An arginine projects from a helix of the HPr domain-containing protein from Collinsella, offering an antibody both a charged tip and a long hydrocarbon stem. Around it lie another arginine, some acidic residues and a hydrophobic patch containing methionines. The structures and binding effects described here are computed, and would need experiments to confirm them.

Target sequence: MITISHVILSPQGLHARPIAQLCRCALDHASAIAVATRGNEADARDMVALMGLDARAGDELIITVEGPDEEPCAAAVRELCATAL

Starting antibody Fv: VH: DVQLQESGPSLVKPSQTLSLTCSVTGDSITLDQWSWIRKFPGNRLEYMGFVDAFGESGYNPSLKSRISITRDTSKNQYYLDLNSVTTEDTATYYCANDYDGYWGQGTLVTVSA VL: DIVLTQSPATLSVTPGNSVSLSCRASQSIGHELHWYQQKSHESPRLLIKYASRLQSGIPSRFSGSGSGTDFTLSINSVETEDFGMYFCQQDADELSTFGGGTKLEIK

Folding the sequences together gives this model.
């Protein structure tokens, strides 16, 4: 299991573009991706649940990646955090 | 690999609605943002608007309320409607995806009486 | 509206020489600046995303730099297939804008 901590820098927060990228990343890998903030958690394959987190600029995301391909999956998640979040 | 293809009329009369279709193959349109961009004579590019992964649209303020961008996930297509066209809307129209930055081949639309 | 100003409008170069193309934003856009190439009779092709991230399949002679308001696309040792139009694009806010383009032509 790999855990990633990221503070959202994008002024738009966790909006439609990064949500779609997270979902695509989750569907492209065998590993499970969970996104948590402010006491709530969403599966990254569920875009509606991700939107429901209502994560905003300055919020800390705790992202867990677990599965047979967790290393390349976590690398993709880190890249996404560095660009779209 | 994603491929995008624009289709629709090449000639439209002033005051009519310009309607274009973007057909997408090689990927589903459900997990991306999809845009319409036009290139005027003289190589100026204008971003017209998008439809996002939730099916919500955003538009260039310069096109005000005469633009509509929608999608049909069952056909893997998205659409441009531009109302009340004038000769100043003559351009090559492109569809494009956000994730890869791929564009269609473009379709020239001439607005002429 | 975020205005992107590209300079020069035209750049003439002998193949083998290196060039730099400029894109300046009217306000800070962080690193949310992307570069496209459009050759004659072709669609635009994404070269660089997020100011400096070279896209898969793009030759390493292309590189991007900058942040905030000043951005540069560099081409080391220009090849004959590099001639054409180059556009910068920003998407730092909801709606994207493009620069006016730089034409790279043979001298």
């Amino acid at each position: 299991m790999i855990t990633i901590s990221h503070v959202i820098l994008s002024p738009q927060g966790l909006h439609a573009r990064p949500i779609a990228q997270l979902c695509r990343c989750a569907l492209d890998h065998a590993s499970a991706i969970a996104v948590a903030t402010r006491g709530n958690e969403a599966d990254a394959r569920d875009m509606v649940a991700l939107m429901g987190l209502d994560a905003r600029a300055g919020d800390e995301l705790i992202i867990t990646v677990e599965g047979p391909d967790e290393e390349p999956c976590a690398a993709a998640v880190r890249e996404l955090c560095a660009t779209a979040l | 690999d994603v491929q995008l293809q624009e289709s629709g009329p090449s000639l439209v009369k002033p005051s009519q609605t310009l309607s274009l279709t973007c057909s997408v193959t090689g990927d589903s349109i459900t997990l991306d943002q999809w845009s319409w961009i036009r290139k005027f004579p003289g190589n100026r590019l204008e971003y017209m608007g998008f439809v996002d992964a939730f099916g919500e649209s955003g538009y260039n303020p310069s096109l005000k309320s005469r633009i509509s961008i929608t999608r049909d996930t069952s056909k893997n297509q998205y659409y441009l409607d531009l109302n009340s066209v004038t000769t100043e809307d003559t351009a090559t129209y492109y569809c494009a995806n956000d994730y890869d930055g791929y564009w269609g081949q473009g379709t020239l639309v001439t607005v002429s009486a | 509206d975020i205005v992107l100003t590209q300079s020069p409008a035209t750049l003439s170069v002998t193949p083998g020489n290196s060039v730099s193309l400029s894109c300046r934003a009217s306000q800070s856009i962080g690193h949310e600046l992307h570069w496209y190439q459009q050759k004659s009779h072709e669609s635009p092709r994404l070269l660089i995303k997020y100011a400096s991230r070279l896209q898969s399949g793009i030759p390493s002679r292309f590189s991007g730099s900058g942040s905030g308001t000043d951005f540069t696309l560099s081409i080391n040792s220009v090849e004959t297939e590099d001639f054409g139009m180059y556009f910068c694009q920003q998407d730092a806010d909801e709606l994207s804008t493009f620069g006016g383009g730089t034409k790279l032509e043979i001298k």

Numbering runs sequentially along each chain. At the start, target Arg24 forms a salt bridge with heavy-chain Asp27, while target Arg17 pairs with heavy-chain Asp98 and light-chain Asp91. Heavy-chain Phe54 covers the hydrophobic patch. Each variant is made from, and compared with, the best design so far, called the parent.

Heavy-chain Y99I, in CDR-H3, is scored first, and the predicted verdict is neutral. Tyrosine lies against target Gln21 and Arg24, whereas isoleucine leans on Arg17, which loses its salt bridge to heavy-chain Asp98. The new packing may offset what is lost. The starting design remains the parent.

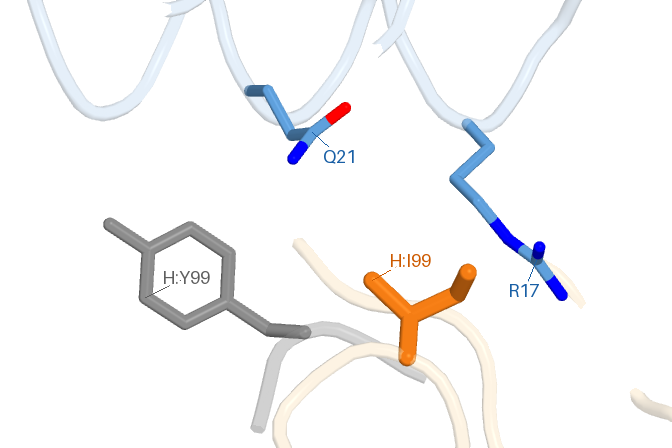
Heavy-chain Y99I is overlaid on the new pose, with the old side chain gray, the new one orange, and target Arg17 and Gln21 blue. Throughout, dashed lines are the polar contacts of just the one model drawn; the discussion ignores those that don't recur across predictions.

The heavy-chain D27L variant shows improved predicted binding. This CDR-H1 position trades its salt bridge with target Arg24 for packing against the same residue. Heavy-chain Asp100 now pairs with Arg24, and heavy-chain Tyr99 gains a hydrogen bond to target Asp28, although heavy-chain Leu31 loosens its hold on the helix. Leucine probably suits the arginine's stem while other acids satisfy its charge. This variant becomes the parent.

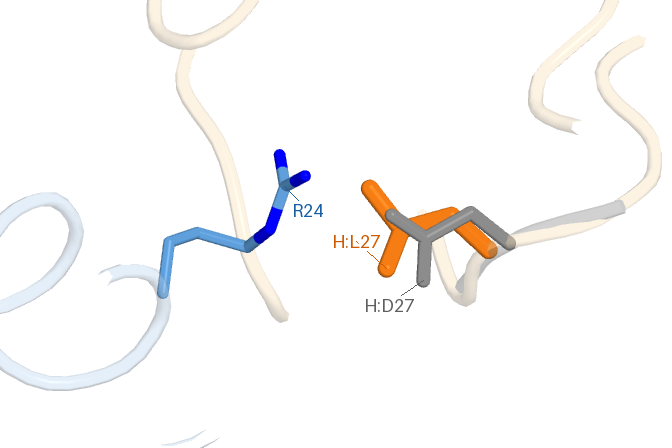
Heavy-chain D27L is shown beside target Arg24, with the old binder laid onto the new pose.

After heavy-chain D32G and Y99F, the antibody is expected to bind far more loosely. Asp32 in CDR-H1 forms a salt bridge with target Arg24 that glycine cannot replace. Phenylalanine lacks the hydroxyl of Tyr99, loses its hydrogen bonds to target Asp28 and the Cys25 backbone, and settles against Arg17, Ala20 and Gln21. Heavy-chain Asp98 also loses its bridge to Arg17. Either change could be responsible, and neither is kept.

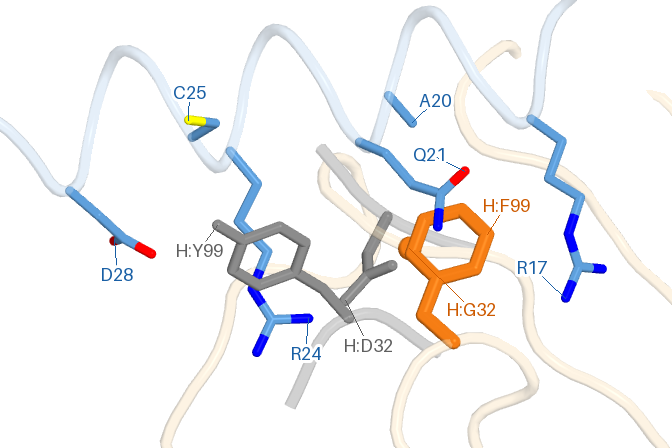
Heavy-chain D32G and Y99F are shown with target Arg17, Ala20, Gln21, Arg24, Cys25 and Asp28.

Combining heavy-chain Y99V with light-chain E32L weakens predicted affinity. Of the tyrosine's partners, the short valine reaches only target Gln21. In CDR-L1, leucine contacts target Pro11 where glutamate contacted Thr83. Heavy-chain Leu31 packs more fully, but heavy-chain Leu27 leaves target Arg24 and the Asp98 salt bridge breaks. Poorer coverage of the arginines may explain the loss, and the parent stays.

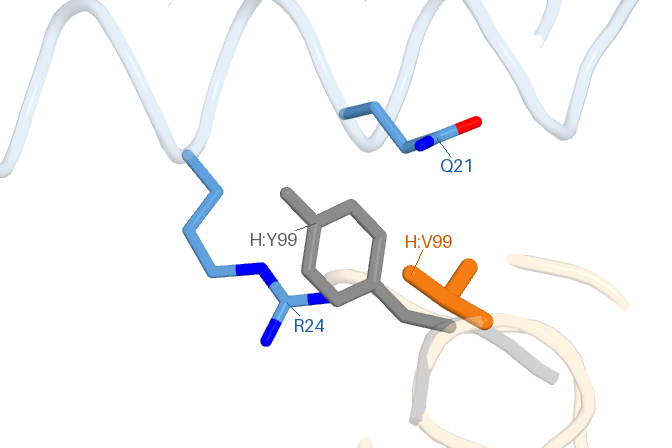
Heavy-chain Y99V appears with target Gln21 and Arg24, with the old binder laid onto the new pose.

Heavy-chain L27E and light-chain E32L are scored together, and the verdict is a large predicted loss. Glu27 both lies against target Arg24 and pairs with its charge, which looks attractive. However, light-chain Leu32 only grazes target Thr83, and heavy-chain Tyr99 loses its bond to target Asp28. Another acid may add little at an arginine that already has acidic partners, though its effect is not isolated here. Both changes are dropped.

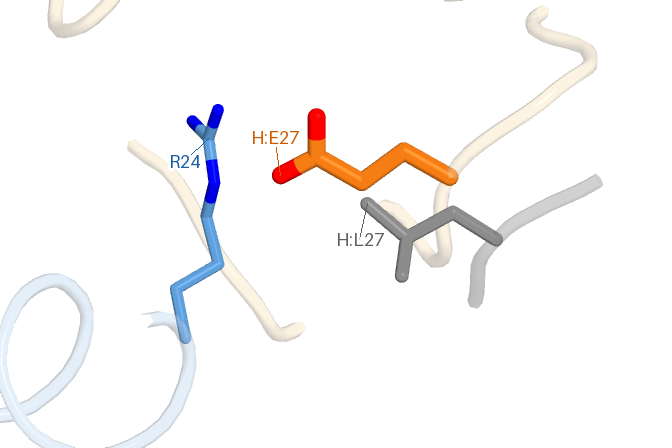
Heavy-chain L27E is shown beside target Arg24.

The variant with heavy-chain L27D and Y99F shows greatly reduced binding in the prediction. Asp27 restores the original salt bridge to target Arg24. Phe99 rests on target Ala20, Gln21 and Arg24 without the tyrosine's hydrogen bonds. New contacts from heavy-chain Phe54 to target Val48 and from light-chain Ala92 to target Gln12 apparently cannot compensate. Undoing the favorable D27L probably explains part of the loss, and the parent is retained.

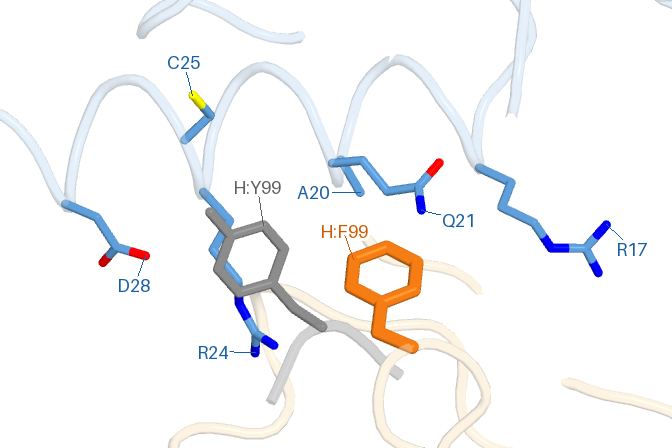
Heavy-chain Y99F is shown with target Arg17, Ala20, Gln21, Arg24, Cys25 and Asp28.

After heavy-chain D32N, the antibody is predicted to bind much more loosely. Asparagine is about the size of aspartate but uncharged, and the salt bridge to target Arg24 gives way to glancing contact with Ala20 and Arg24. The pose shifts, parting heavy-chain Ala53 from target Met47 and breaking the bridge between heavy-chain Asp98 and target Arg17. Because this change comes alone, it suggests that the charge at position 32 helps anchor the whole interface. Asp32 stays.

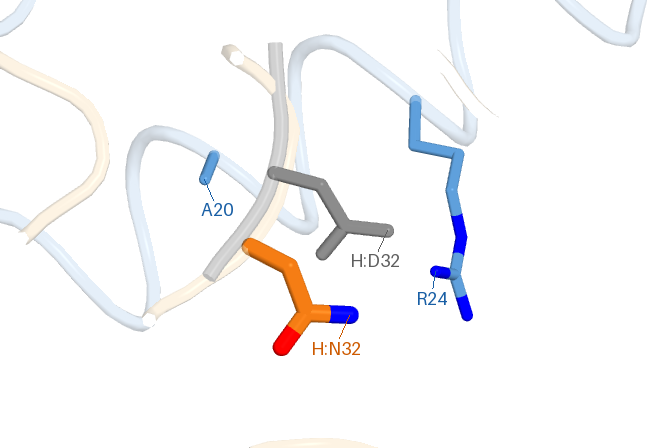
Heavy-chain D32N is shown near target Ala20 and Arg24.

Pairing heavy-chain Y99W with light-chain Y50M lowers computed affinity. Tryptophan covers target Gln21, Arg24 and Cys25 but does not reproduce the tyrosine's hydrogen bonds. In CDR-L2, methionine keeps contact with target Thr83 and gives up Glu79. Either loss could outweigh the benefit of a larger ring, and neither change is carried forward.

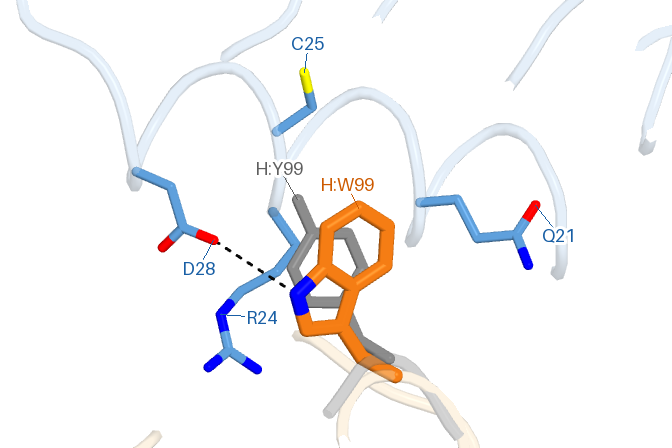
Heavy-chain Y99W is shown with target Gln21, Arg24, Cys25 and Asp28.

Heavy-chain L31Y and light-chain E32G are scored as a pair, and the verdict is a predicted gain. Leu31 in CDR-H1 only brushes the target, whereas tyrosine lies against target Cys23, Arg24, Leu27 and Met47. Glycine gives up the light-chain glutamate's contact with target Thr83, and heavy-chain Tyr99 loses its bond to target Asp28, so that bond appears dispensable. The broad ring plausibly fills space that leucine leaves open, but neither change is tested alone. Both enter the new parent.

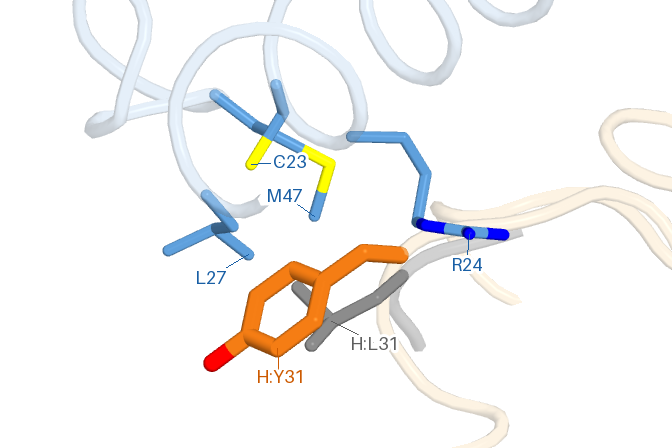
Heavy-chain L31Y is shown with target Cys23, Arg24, Leu27 and Met47.

The heavy-chain Y31K variant shows sharply reduced predicted binding. No reliable pose emerges, so the lysine's contacts cannot be described. A flexible, positive side chain would seem a poor substitute for a ring lying between hydrophobic residues and the positive target Arg24. Tyr31 is retained.

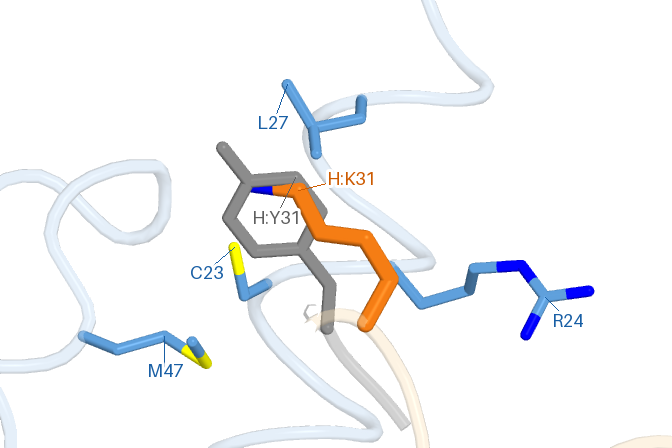
Heavy-chain Y31K is shown with target Cys23, Arg24, Leu27 and Met47.

After heavy-chain D52E and F54W, both in CDR-H2, binding is expected to be looser. The larger side chains keep the same target partners: Ala16 for position 52, and Ala16, Ile19, Met47 and Met51 for position 54. Some contacts form elsewhere, including heavy-chain Gln33 with target Arg17, but heavy-chain Tyr31 loses target Arg24 and heavy-chain Ala53 loses target Met47. The extra bulk may unsettle neighboring packing. The parent is unchanged.

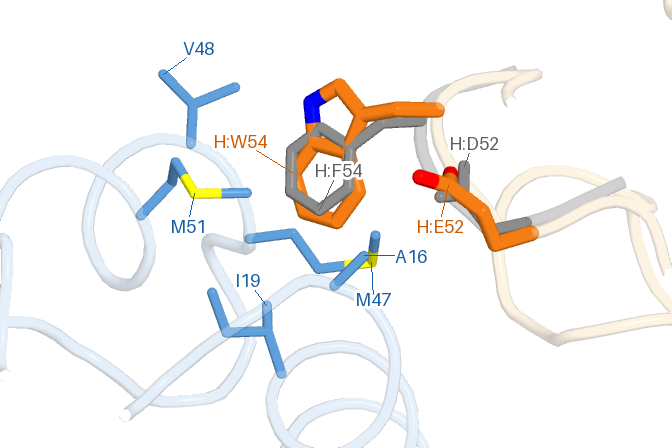
Heavy-chain D52E and F54W are shown with target Ala16, Ile19, Met47, Val48 and Met51.

Introducing heavy-chain D52T with Y99F greatly weakens modelled affinity. Threonine still touches target Ala16, while phenylalanine keeps target Gln21 and Arg24 and adds Arg17 and Ala20. These contacts do not explain so large a loss. Both changes are discarded.

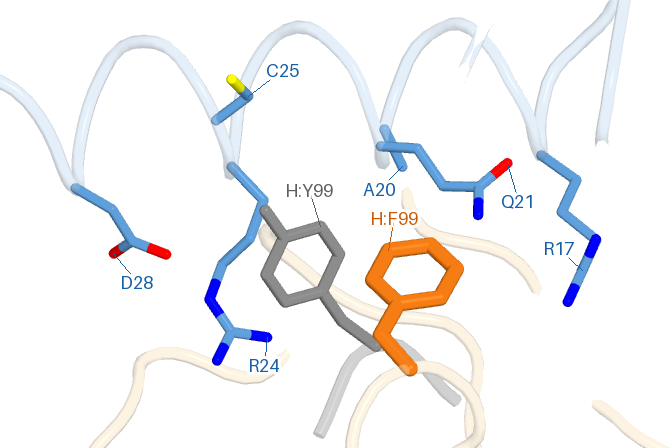
Heavy-chain Y99F appears among target Arg17, Ala20, Gln21, Arg24, Cys25 and Asp28.

Scoring heavy-chain D98S with light-chain R53Y returns a large predicted loss. Asp98 pairs with target Arg17, but serine makes no lasting contact. Arg53 in CDR-L2 pairs with target Glu79, which tyrosine scarcely reaches. Losing complementary charges on both chains is the likely cause, although their shares cannot be separated. The parent keeps both charged residues.

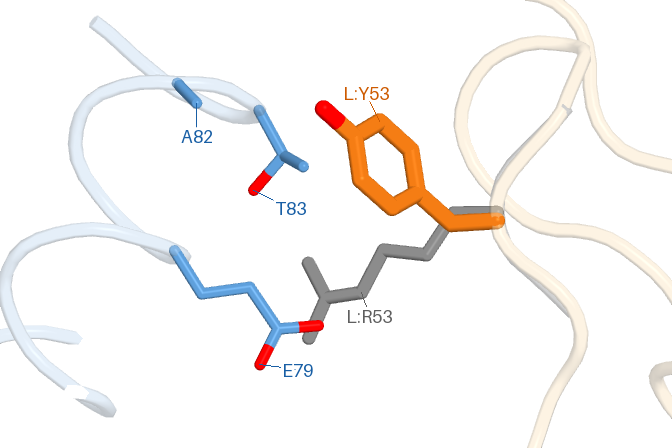
Light-chain R53Y is shown with target Glu79, Ala82 and Thr83, with the old binder laid onto the new pose.

The variant carrying heavy-chain D52H and Y99N shows much weaker computed binding. Histidine stays on target Ala16, while the small asparagine keeps target Gln21 and loses Arg24. Heavy-chain Asp98 exchanges its salt bridge with target Arg17 for a backbone hydrogen bond. Weaker engagement of both arginines may contribute, and neither change is kept.

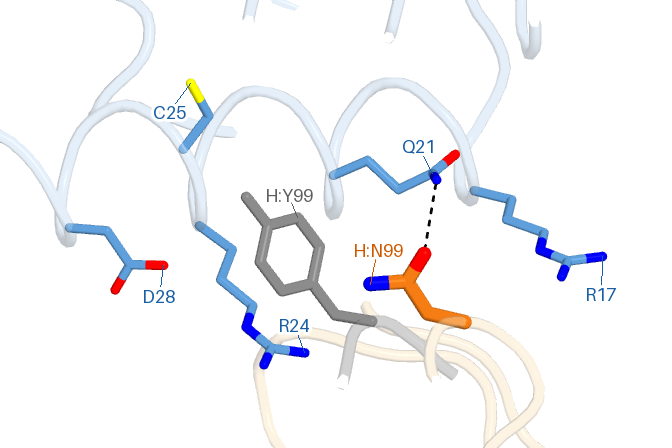
Heavy-chain Y99N is shown with target Arg17, Gln21, Arg24, Cys25 and Asp28.

After heavy-chain F54H and D98Y, the antibody is predicted to bind far more loosely. Its pose is too uncertain to assign new contacts. Judging from the parent, histidine would bring a more polar ring to the hydrophobic patch, and tyrosine would remove a negative charge beside target Arg17. Either could be costly, and the parent stands.

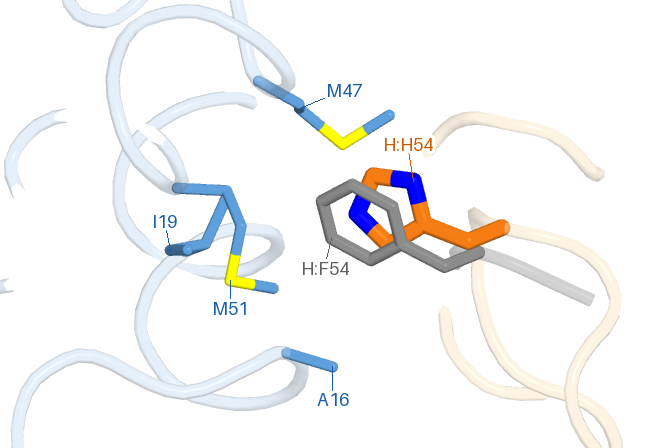
Heavy-chain F54H is laid onto the parent's pose beside target Ala16, Ile19, Met47 and Met51.

The best design overall carries heavy-chain D27L and L31Y with light-chain E32G. It is predicted to bind better than the starting antibody, and its interface is modelled with confidence.

Final sequence: VH: DVQLQESGPSLVKPSQTLSLTCSVTGLSITYDQWSWIRKFPGNRLEYMGFVDAFGESGYNPSLKSRISITRDTSKNQYYLDLNSVTTEDTATYYCANDYDGYWGQGTLVTVSA VL: DIVLTQSPATLSVTPGNSVSLSCRASQSIGHGLHWYQQKSHESPRLLIKYASRLQSGIPSRFSGSGSGTDFTLSINSVETEDFGMYFCQQDADELSTFGGGTKLEIK

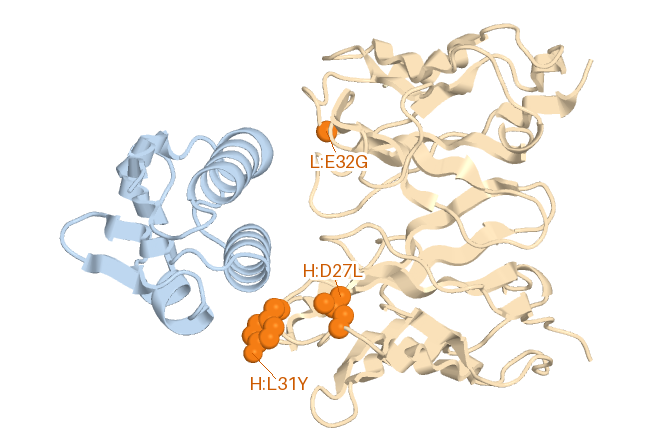
The final complex shows the target in pale blue and the binder in pale orange, with side chains that differ from the start as orange spheres.

Against this target, the predictions favor surrounding Arg24 with both charge and packing. Heavy-chain Asp32 and Asp100 supply the acids, while leucine at heavy-chain position 27 and tyrosines at 31 and 99 lie against it. They also favor acidic partners for target Arg17, supplied by heavy-chain Asp98 and light-chain Asp91, and a positive partner for target Glu79, supplied by light-chain Arg53. On the patch formed by target Ala16, Ile19, Met47 and Met51, a nonpolar ring the size of heavy-chain Phe54 appears suitable.

The clearest things to avoid are neutralizing heavy-chain Asp32 and placing lysine at heavy-chain position 31. Evidence from paired changes also argues, less firmly, against removing the salt bridges to target Arg17 and Glu79 or enlarging the CDR-H2 side chains. No variant replacing heavy-chain Tyr99 improves on its parent, although isoleucine is tolerated in the starting design. Overall, the predictions favor closer packing around target Arg24 with its charge still paired.